# Side-chain replacements in a minibinder against UNC119A

The target is protein unc-119 homolog A (UNC119A).

Target sequence: MIDFTRFKIRDMETGTVLFEITKPPTPGDKKHCDPNAGRFVRYQFTPAFLQLRQVGATVEFTVGDNPINNFRMIERHYFRNQLLKSFDFEFGFCMPSSKNTCEHIYEFPALSEEIMREMILHPYETQSDSFYFVDNKLVMHNKADYSYSGGP

Starting binder sequence: QDPRSSRAVILGHILAFAHPFLRALAEQYDPRDFELRVRVVLDDDGRARIRAFIESDGELIEIFRQ

Predicted starting complex, target first:
């Protein structure tokens, strides 16, 4: 199937790697895990993160013995009940027994000053849903909420 | 013309790709019912400092730091 192996974020202006994570080695026998556990993430950002202008995100993954005709991720972001942005990232065809790397470059557009202020003042009222599809079948659904008022 | 919320939304989307990796890390701790917490700080040098935690039964266990 699909196995994510590495993820990296870099600042495109400086080339600095901002974040990188590699999938840890899987232990041999795992006893159990609730299939619904870990499907929600709460993010806490600081205001300094707002200095980024252009960011590259690299996703690395392997494909099993069967080809995938379409691998796709849709993500929707909301503030309260208002859709802020929808992302549709389509990896497309994936060769069997392959290792794939894809970089997506994001530029940070302006939003209205009023919406930004409200998001900062109301932590965790910004929410997202992420949907992953293999051959048009939903295979994973993750949820998140966000604070932009930041810690220390 | 302050792009703070746009940047945060886009950054949240980019970090959503990290979710499966964070869950895989969490599984090394053999948790039962848990949620993930991620704190992201961009320091003055432009480097991202990211800390991830398992939250279960009101306890936080750090599973990743960069």
């Amino acid at each position: 199937m699909i196995d994510f192996t590495r993820f990296k974020i870099r600042d495109m202006e400086t080339g600095t790697v901002l974040f990188e994570i590699t999938k840890p080695p899987t232990p041999g026998d795992k006893k159990h895990c609730d299939p619904n556990a870990g499907r929600f993430v709460r993010y806490q950002f600081t205001p300094a993160f707002l200095q980024l202008r252009q960011v590259g995100a690299t996703v690395e993954f392997t494909v099993g013995d069967n080809p995938i005709n379409n691998f796709r991720m849709i993500e929707r972001h909301y503030f309260r009940n208002q859709l802020l942005k929808s992302f549709d990232f389509e990896f497309g065809f994936c060769m069997p027994s392959s290792k794939n790397t894809c970089e997506h470059i994001y530029e940070f557009p302006a939003l209205s000053e009023e919406i930004m202020r409200e998001m900062i003042l109301h932590p965790y009222e910004t929410q997202s849903d992420s949907f992953y599809f293999v051959d048009n079948k939903l295979v994973m659904h993750n949820k998140a909420d966000y604070s932009y008022s930041g810690g220390p | 013309q302050d792009p703070r919320s746009s940047r945060a939304v886009i950054l949240g989307h980019i970090l959503a790709f990290a979710h499966p990796f964070l869950r895989a890390l969490a599984e090394q701790y053999d948790p039962r019912d848990f949620e993930l917490r991620v704190r992201v700080v961009l320091d003055d040098d432009g480097r991202a400092r990211i800390r991830a935690f398992i939250e279960s039964d009101g306890e936080l266990i750090e599973i990743f730091r960069q």

All structures and binding outcomes described here are computed predictions, not measurements.

## 1. L36E

The binder's Leu36, in its first strand, rests against target Gly38 and Val41 and pairs its backbone with Phe40 and Arg42. With glutamate there, the candidate ranks lower than the starting design. No reliable binding pose emerges, plausibly because a charge is costly to bury against valine.

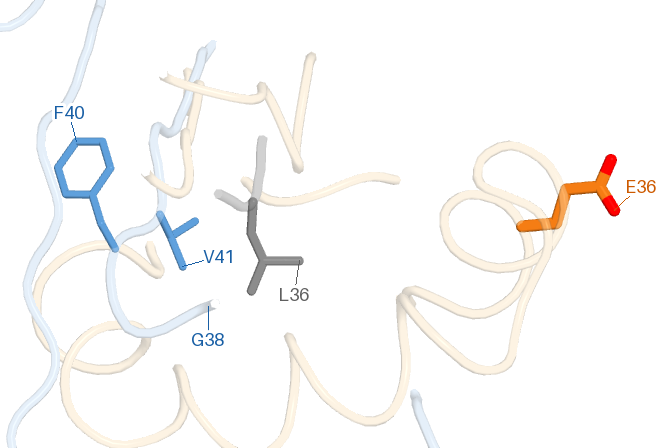
L36E overlaid on the earlier pose, with the old side chain in gray, the new one in orange, and target Gly38, Phe40 and Val41 in blue. Only one of the repeated predictions is pictured each time, with dashes for its possible hydrogen bonds; the discussion ignores those that don't recur across predictions.

## 2. S5W

Ser5, in the binder's opening loop, only grazes target Met116. Tryptophan leaves the ranking about the same and is not kept. It lies against target Met116 and Ile120, but this added contact brings no evident benefit.

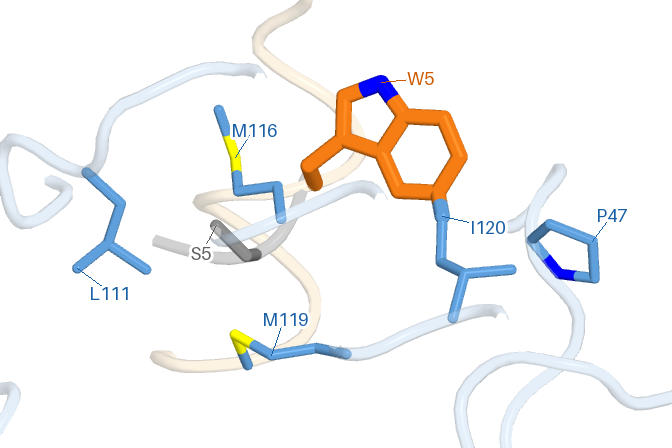
S5W near target Leu111, Met116, Met119 and Ile120.

## 3. E35L

Glu35, on the binder's first strand, leans on target Phe40. The leucine candidate ranks about level, so glutamate stays. Leucine hardly reaches the ring, which may be why its hydrophobicity adds nothing.

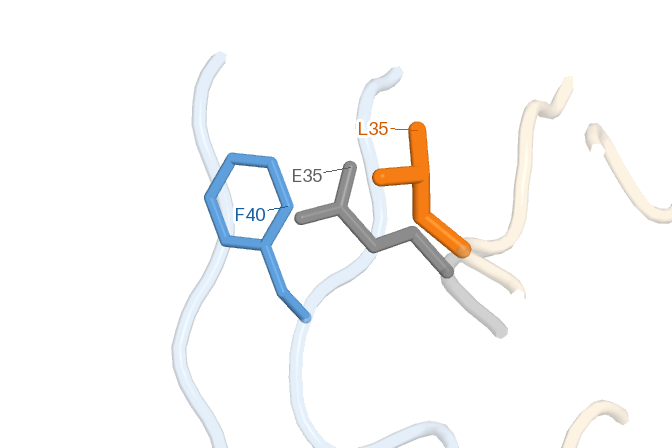
E35L beside target Phe40.

## 4. D2S/R37Y

The binder's loop residue Asp2 has no steady target contact, while its strand residue Arg37 touches the similarly charged target Arg42. Together the replacements rank lower. The binder cannot be placed with confidence, so contacts do not reveal which is responsible.

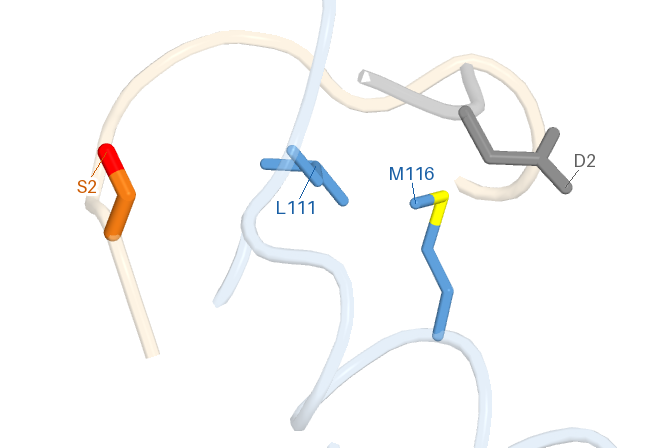
D2S overlaid on the earlier pose, near target Leu111 and Met116.

## 5. H19Y

His19, in the binder's helix, hydrogen-bonds to the backbone of target Gly38 and touches Arg39, Phe40, Val41 and Asn142. The ranking barely moves with tyrosine, and histidine stays. Tyrosine keeps the hydrogen bond and reaches target Met140 but gives up Arg39 and Phe40, suggesting an even trade.

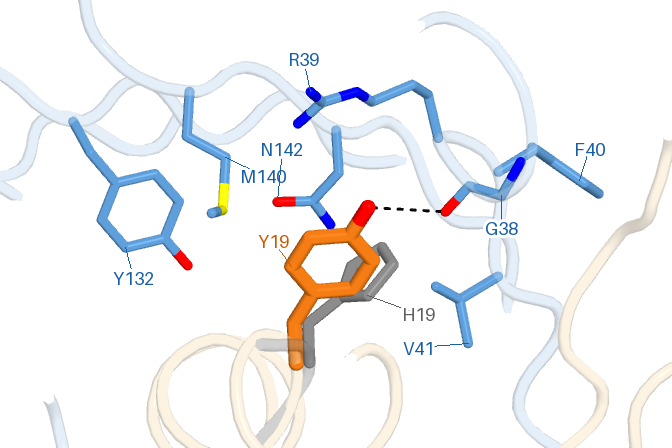
H19Y among target Gly38, Val41, Met140 and Asn142.

## 6. S5D/F34Y

Both positions lie in binder loops: Ser5 brushes target Met116, and Phe34 sits against target Ala37 and Gly38. This candidate ranks higher and becomes the best design so far.

Tyr34 preserves the old contacts, Asp5 lightly touches target Lys85 and Pro109, and binder Arg4 now meets target Leu84. Attraction between aspartate and lysine could help, though neither replacement can be credited alone.

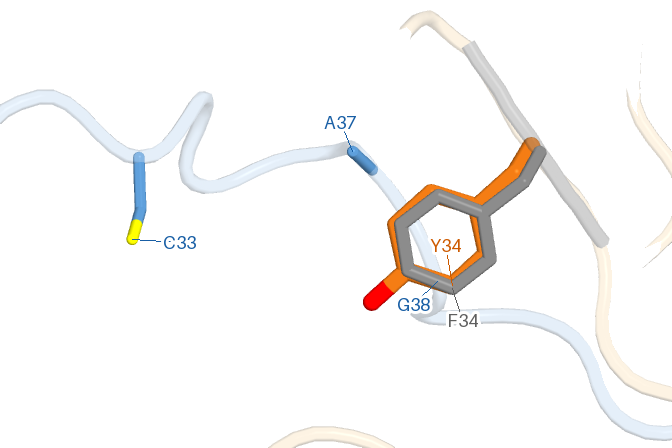
F34Y beside target Cys33, Ala37 and Gly38.

## 7. F21K

The binder's helical Phe21 nestles among target Phe4, Thr5, Arg6, Phe7, Ile21 and Lys23. Lysine ranks far lower, with no dependable pose. The likely cost is losing a broad ring while bringing positive charge into a partly hydrophobic, already basic site.

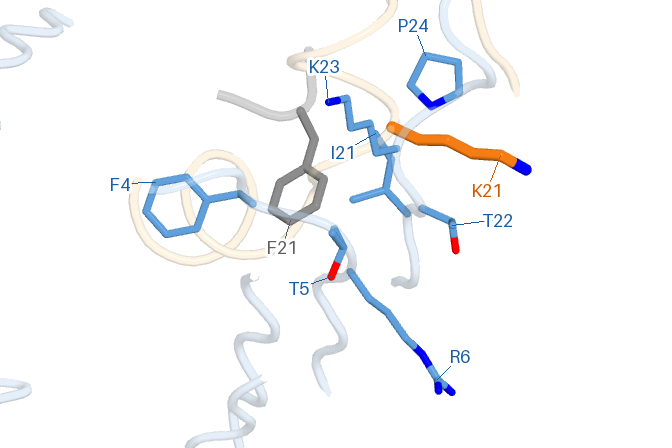
F21K overlaid on the earlier pose, near target Phe4, Arg6, Ile21 and Lys23.

## 8. H19Y/Q28E

On the binder's helix, His19 bonds to the backbone of target Gly38, and Gln28 touches target Pro24. The pair ranks lower than the best design so far, and its placement is uncertain. H19Y was neutral in the starting design, so suspicion falls on Q28E or the combination.

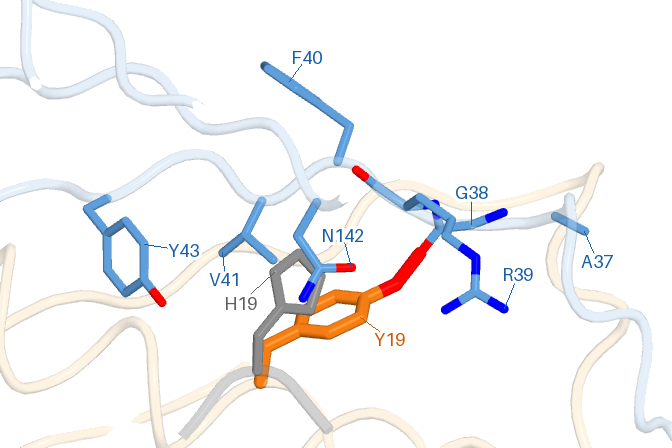
H19Y near target Gly38, Arg39, Phe40, Val41 and Asn142.

## 9. F21M/R23G

Binder Phe21 fills the site around target Phe4 and Phe7. Its helix neighbor Arg23 hydrogen-bonds to target Asn142 and the backbone of Pro35, Ala37 and Gly38. With both replaced, the candidate ranks far lower and lacks a convincing pose. Lost ring packing, lost hydrogen bonds and glycine's tendency to loosen helices could all contribute.

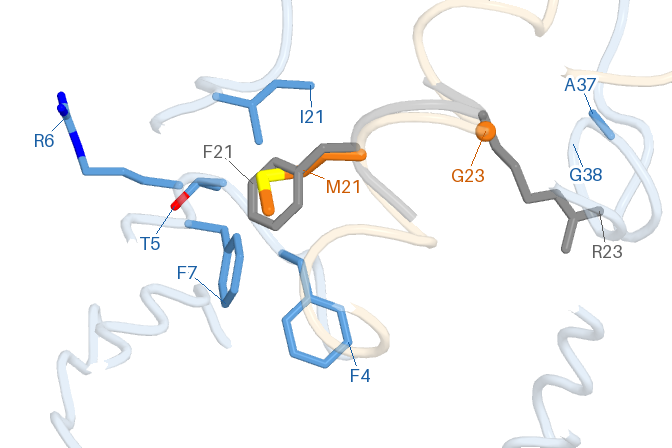
F21M/R23G with target Phe4, Phe7, Ile21, Ala37 and Gly38.

## 10. A18Y/E27V

In the binder's helix, Ala18 faces target Phe7 and Phe19, while Glu27 touches target Cys33. The result ranks far lower. No trustworthy complex is predicted; tyrosine may overcrowd a space suited to a methyl group, but its effect is not isolated.

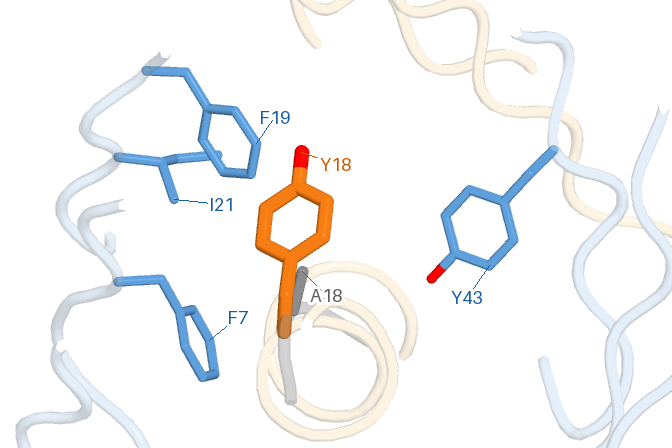
A18Y among target Phe7, Phe19, Ile21 and Tyr43.

## 11. L25G

Leu25, late in the binder's helix, rests on target Pro24. Glycine ranks far lower and leaves the pose unresolved. It probably both removes a hydrophobic contact and destabilizes the helix.

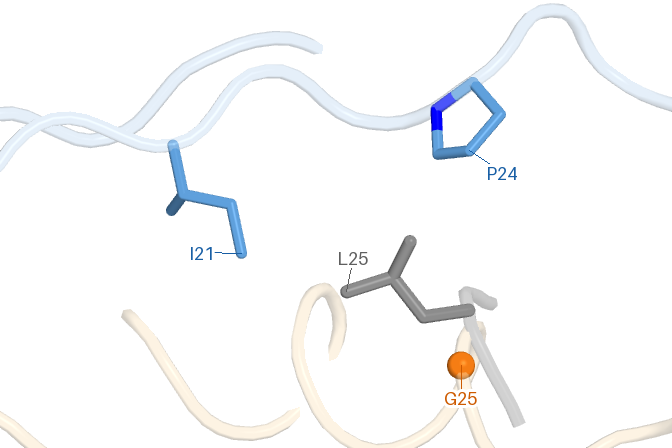
L25G overlaid on the earlier pose, beside target Ile21 and Pro24.

## 12. V40L

Val40, in the binder's first strand, pairs its backbone with target Gln44 and Thr46 and points its side chain at Phe45 and Phe49. Leucine ranks far higher and is carried forward.

Its partners are unchanged, so they alone do not explain the gain. Leucine branches farther from the backbone than valine and may fit the two rings more snugly.

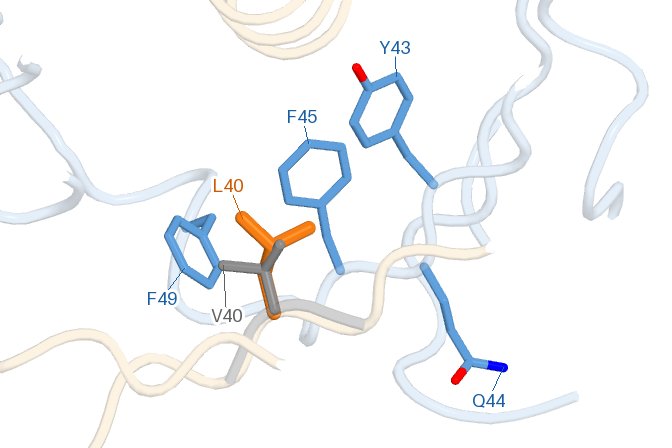
V40L against target Tyr43, Gln44, Phe45 and Phe49.

## 13. R37Y

Binder Arg37 lies along target Arg42 on the neighboring strand. Tyrosine, now tried alone, ranks lower. It still touches that arginine, and binder Asp30 gains a salt bridge to target Lys31, so the contacts leave the decline unexplained.

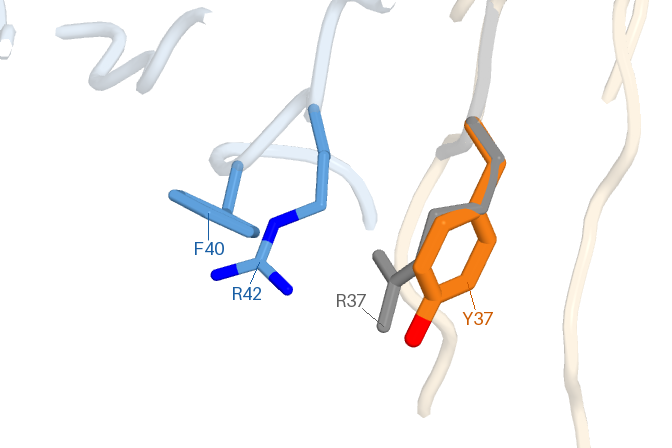
R37Y beside target Phe40 and Arg42.

## 14. A16S

Ala16, in the binder's helix, is just within reach of target Met73, Glu75, Ser130 and Tyr132. With serine the candidate ranks higher, making it the best design so far. The new hydroxyl hydrogen-bonds to target Glu75, probably satisfying a polar group with little added bulk.

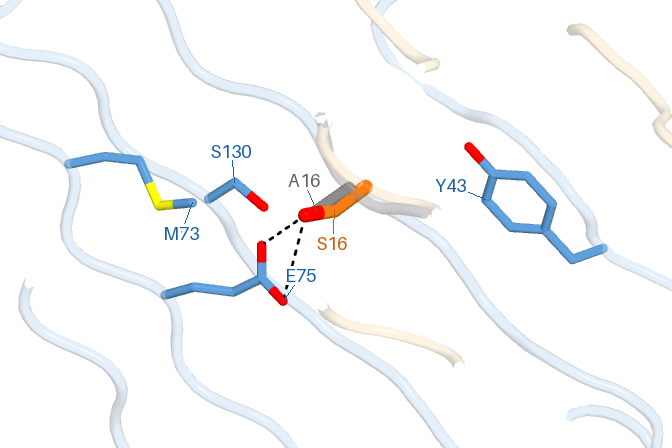
A16S near target Met73, Glu75 and Ser130.

## 15. R7I/I14Y

The binder's helical Arg7 hydrogen-bonds to the backbone of target Leu50 and Pro109. Two turns along, Ile14 contacts target Ile9, Val55, Tyr106 and Phe108. This pair ranks far lower.

Ile7 makes hydrophobic contacts but cannot supply arginine's hydrogen bonds. Tyr14 bonds to the backbone of target His104, while binder His13 loses its bond to target Tyr106. Either lost anchoring or crowding could be responsible.

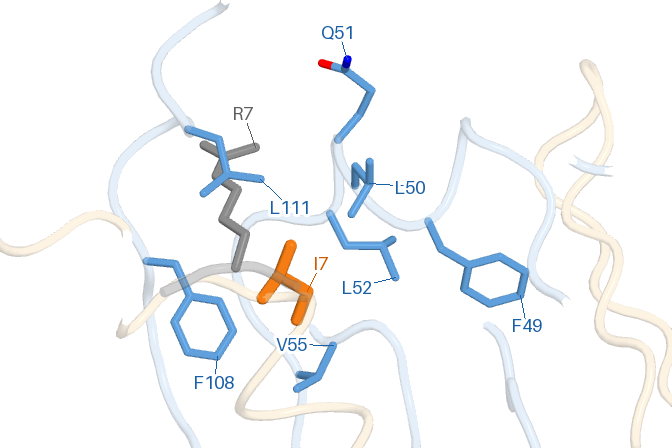
R7I among target Leu50, Leu52, Val55 and Phe108.

## 16. L40W

Binder Leu40 sits against target Phe45 and Phe49. With tryptophan, the design ranks far lower. The larger ring also reaches target Ile9 and Phe19, but binder Leu15 loses contact with that Phe19, suggesting that tryptophan intrudes on its neighbor's packing.

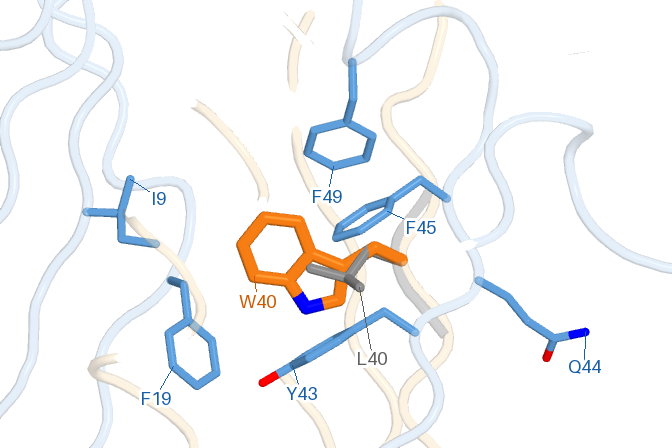
L40W among target Ile9, Phe19, Phe45 and Phe49.

## 17. G12M/V38D

The backbone of binder Gly12, in the helix, bonds to target Tyr146. Binder Val38, in the first strand, touches target Tyr43 and pairs with Arg42 and Gln44. The candidate ranks far lower, without a credible pose. Methionine may lack room, and aspartate is a poor strand former that would place charge against a ring; either might suffice.

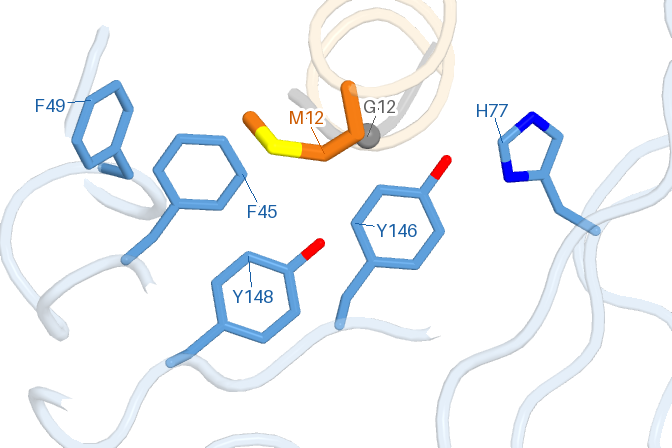
G12M near target His77, Tyr146 and Tyr148.

## 18. L15M/I50V

The binder's helical Leu15 contacts target Phe19, Tyr43 and Phe45, and its second-strand Ile50 meets the same Phe19. The combination ranks higher, and both replacements are kept. Each retains its predecessor's partners, so a subtler improvement in their shared packing is plausible, with the credit unresolved.

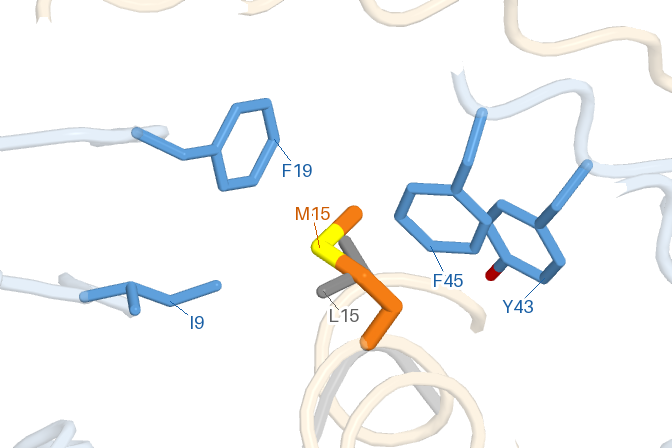
L15M among target Ile9, Phe19, Tyr43 and Phe45.

## 19. L40I

Binder Leu40 still faces target Phe45 and Phe49. Its isomer isoleucine ranks far lower, so leucine stays. The local contacts persist, although distant binder Asp5 loses a salt bridge to target Lys85. Like valine, isoleucine branches next to the backbone, which suggests that shape matters here as well as size.

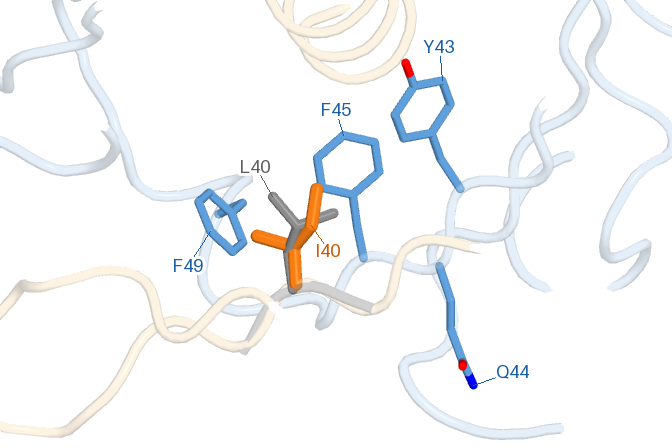
L40I against target Tyr43, Gln44, Phe45 and Phe49.

## The resulting design

Candidate 18 is the best overall. It carries S5D/L15M/A16S/F34Y/V40L/I50V and ranks far higher than the start, with a confidently predicted interface.

Final binder sequence: QDPRDSRAVILGHIMSFAHPFLRALAEQYDPRDYELRVRLVLDDDGRARVRAFIESDGELIEIFRQ

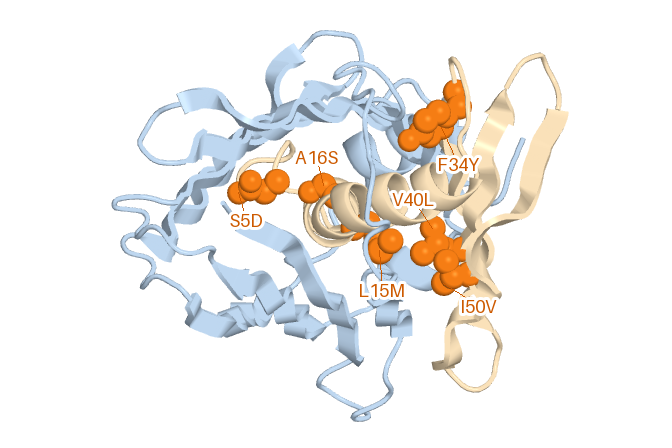
The final complex, with the target in pale blue, the binder in pale orange and side chains that differ from the start as orange spheres.

## What this target wants from a binder

The predictions favor a largely hydrophobic helix alongside a strand whose residues 36, 38 and 40 pair with the target's backbone. On that binder strand, position 36 does better with leucine than with glutamate, and position 37 with arginine than with tyrosine. Position 40 strongly prefers leucine to valine, isoleucine or tryptophan.

On the binder's helix, single replacements support an aromatic ring at 21, a hydrophobic helix former at 25 and a small hydrogen-bond donor at 16, facing target Glu75. Paired replacements give less certain support for small residues at binder positions 12 and 18, aliphatic ones at 14 and 38, and arginines at 7 and 23 that bond to the target's backbone. Binder Asp5 with Tyr34, and Met15 with Val50, are favored as pairs.

The predictions disfavor charge at hydrophobic contacts, new glycines in the helix and large rings where space appears tight, even when a ring reaches more of the target.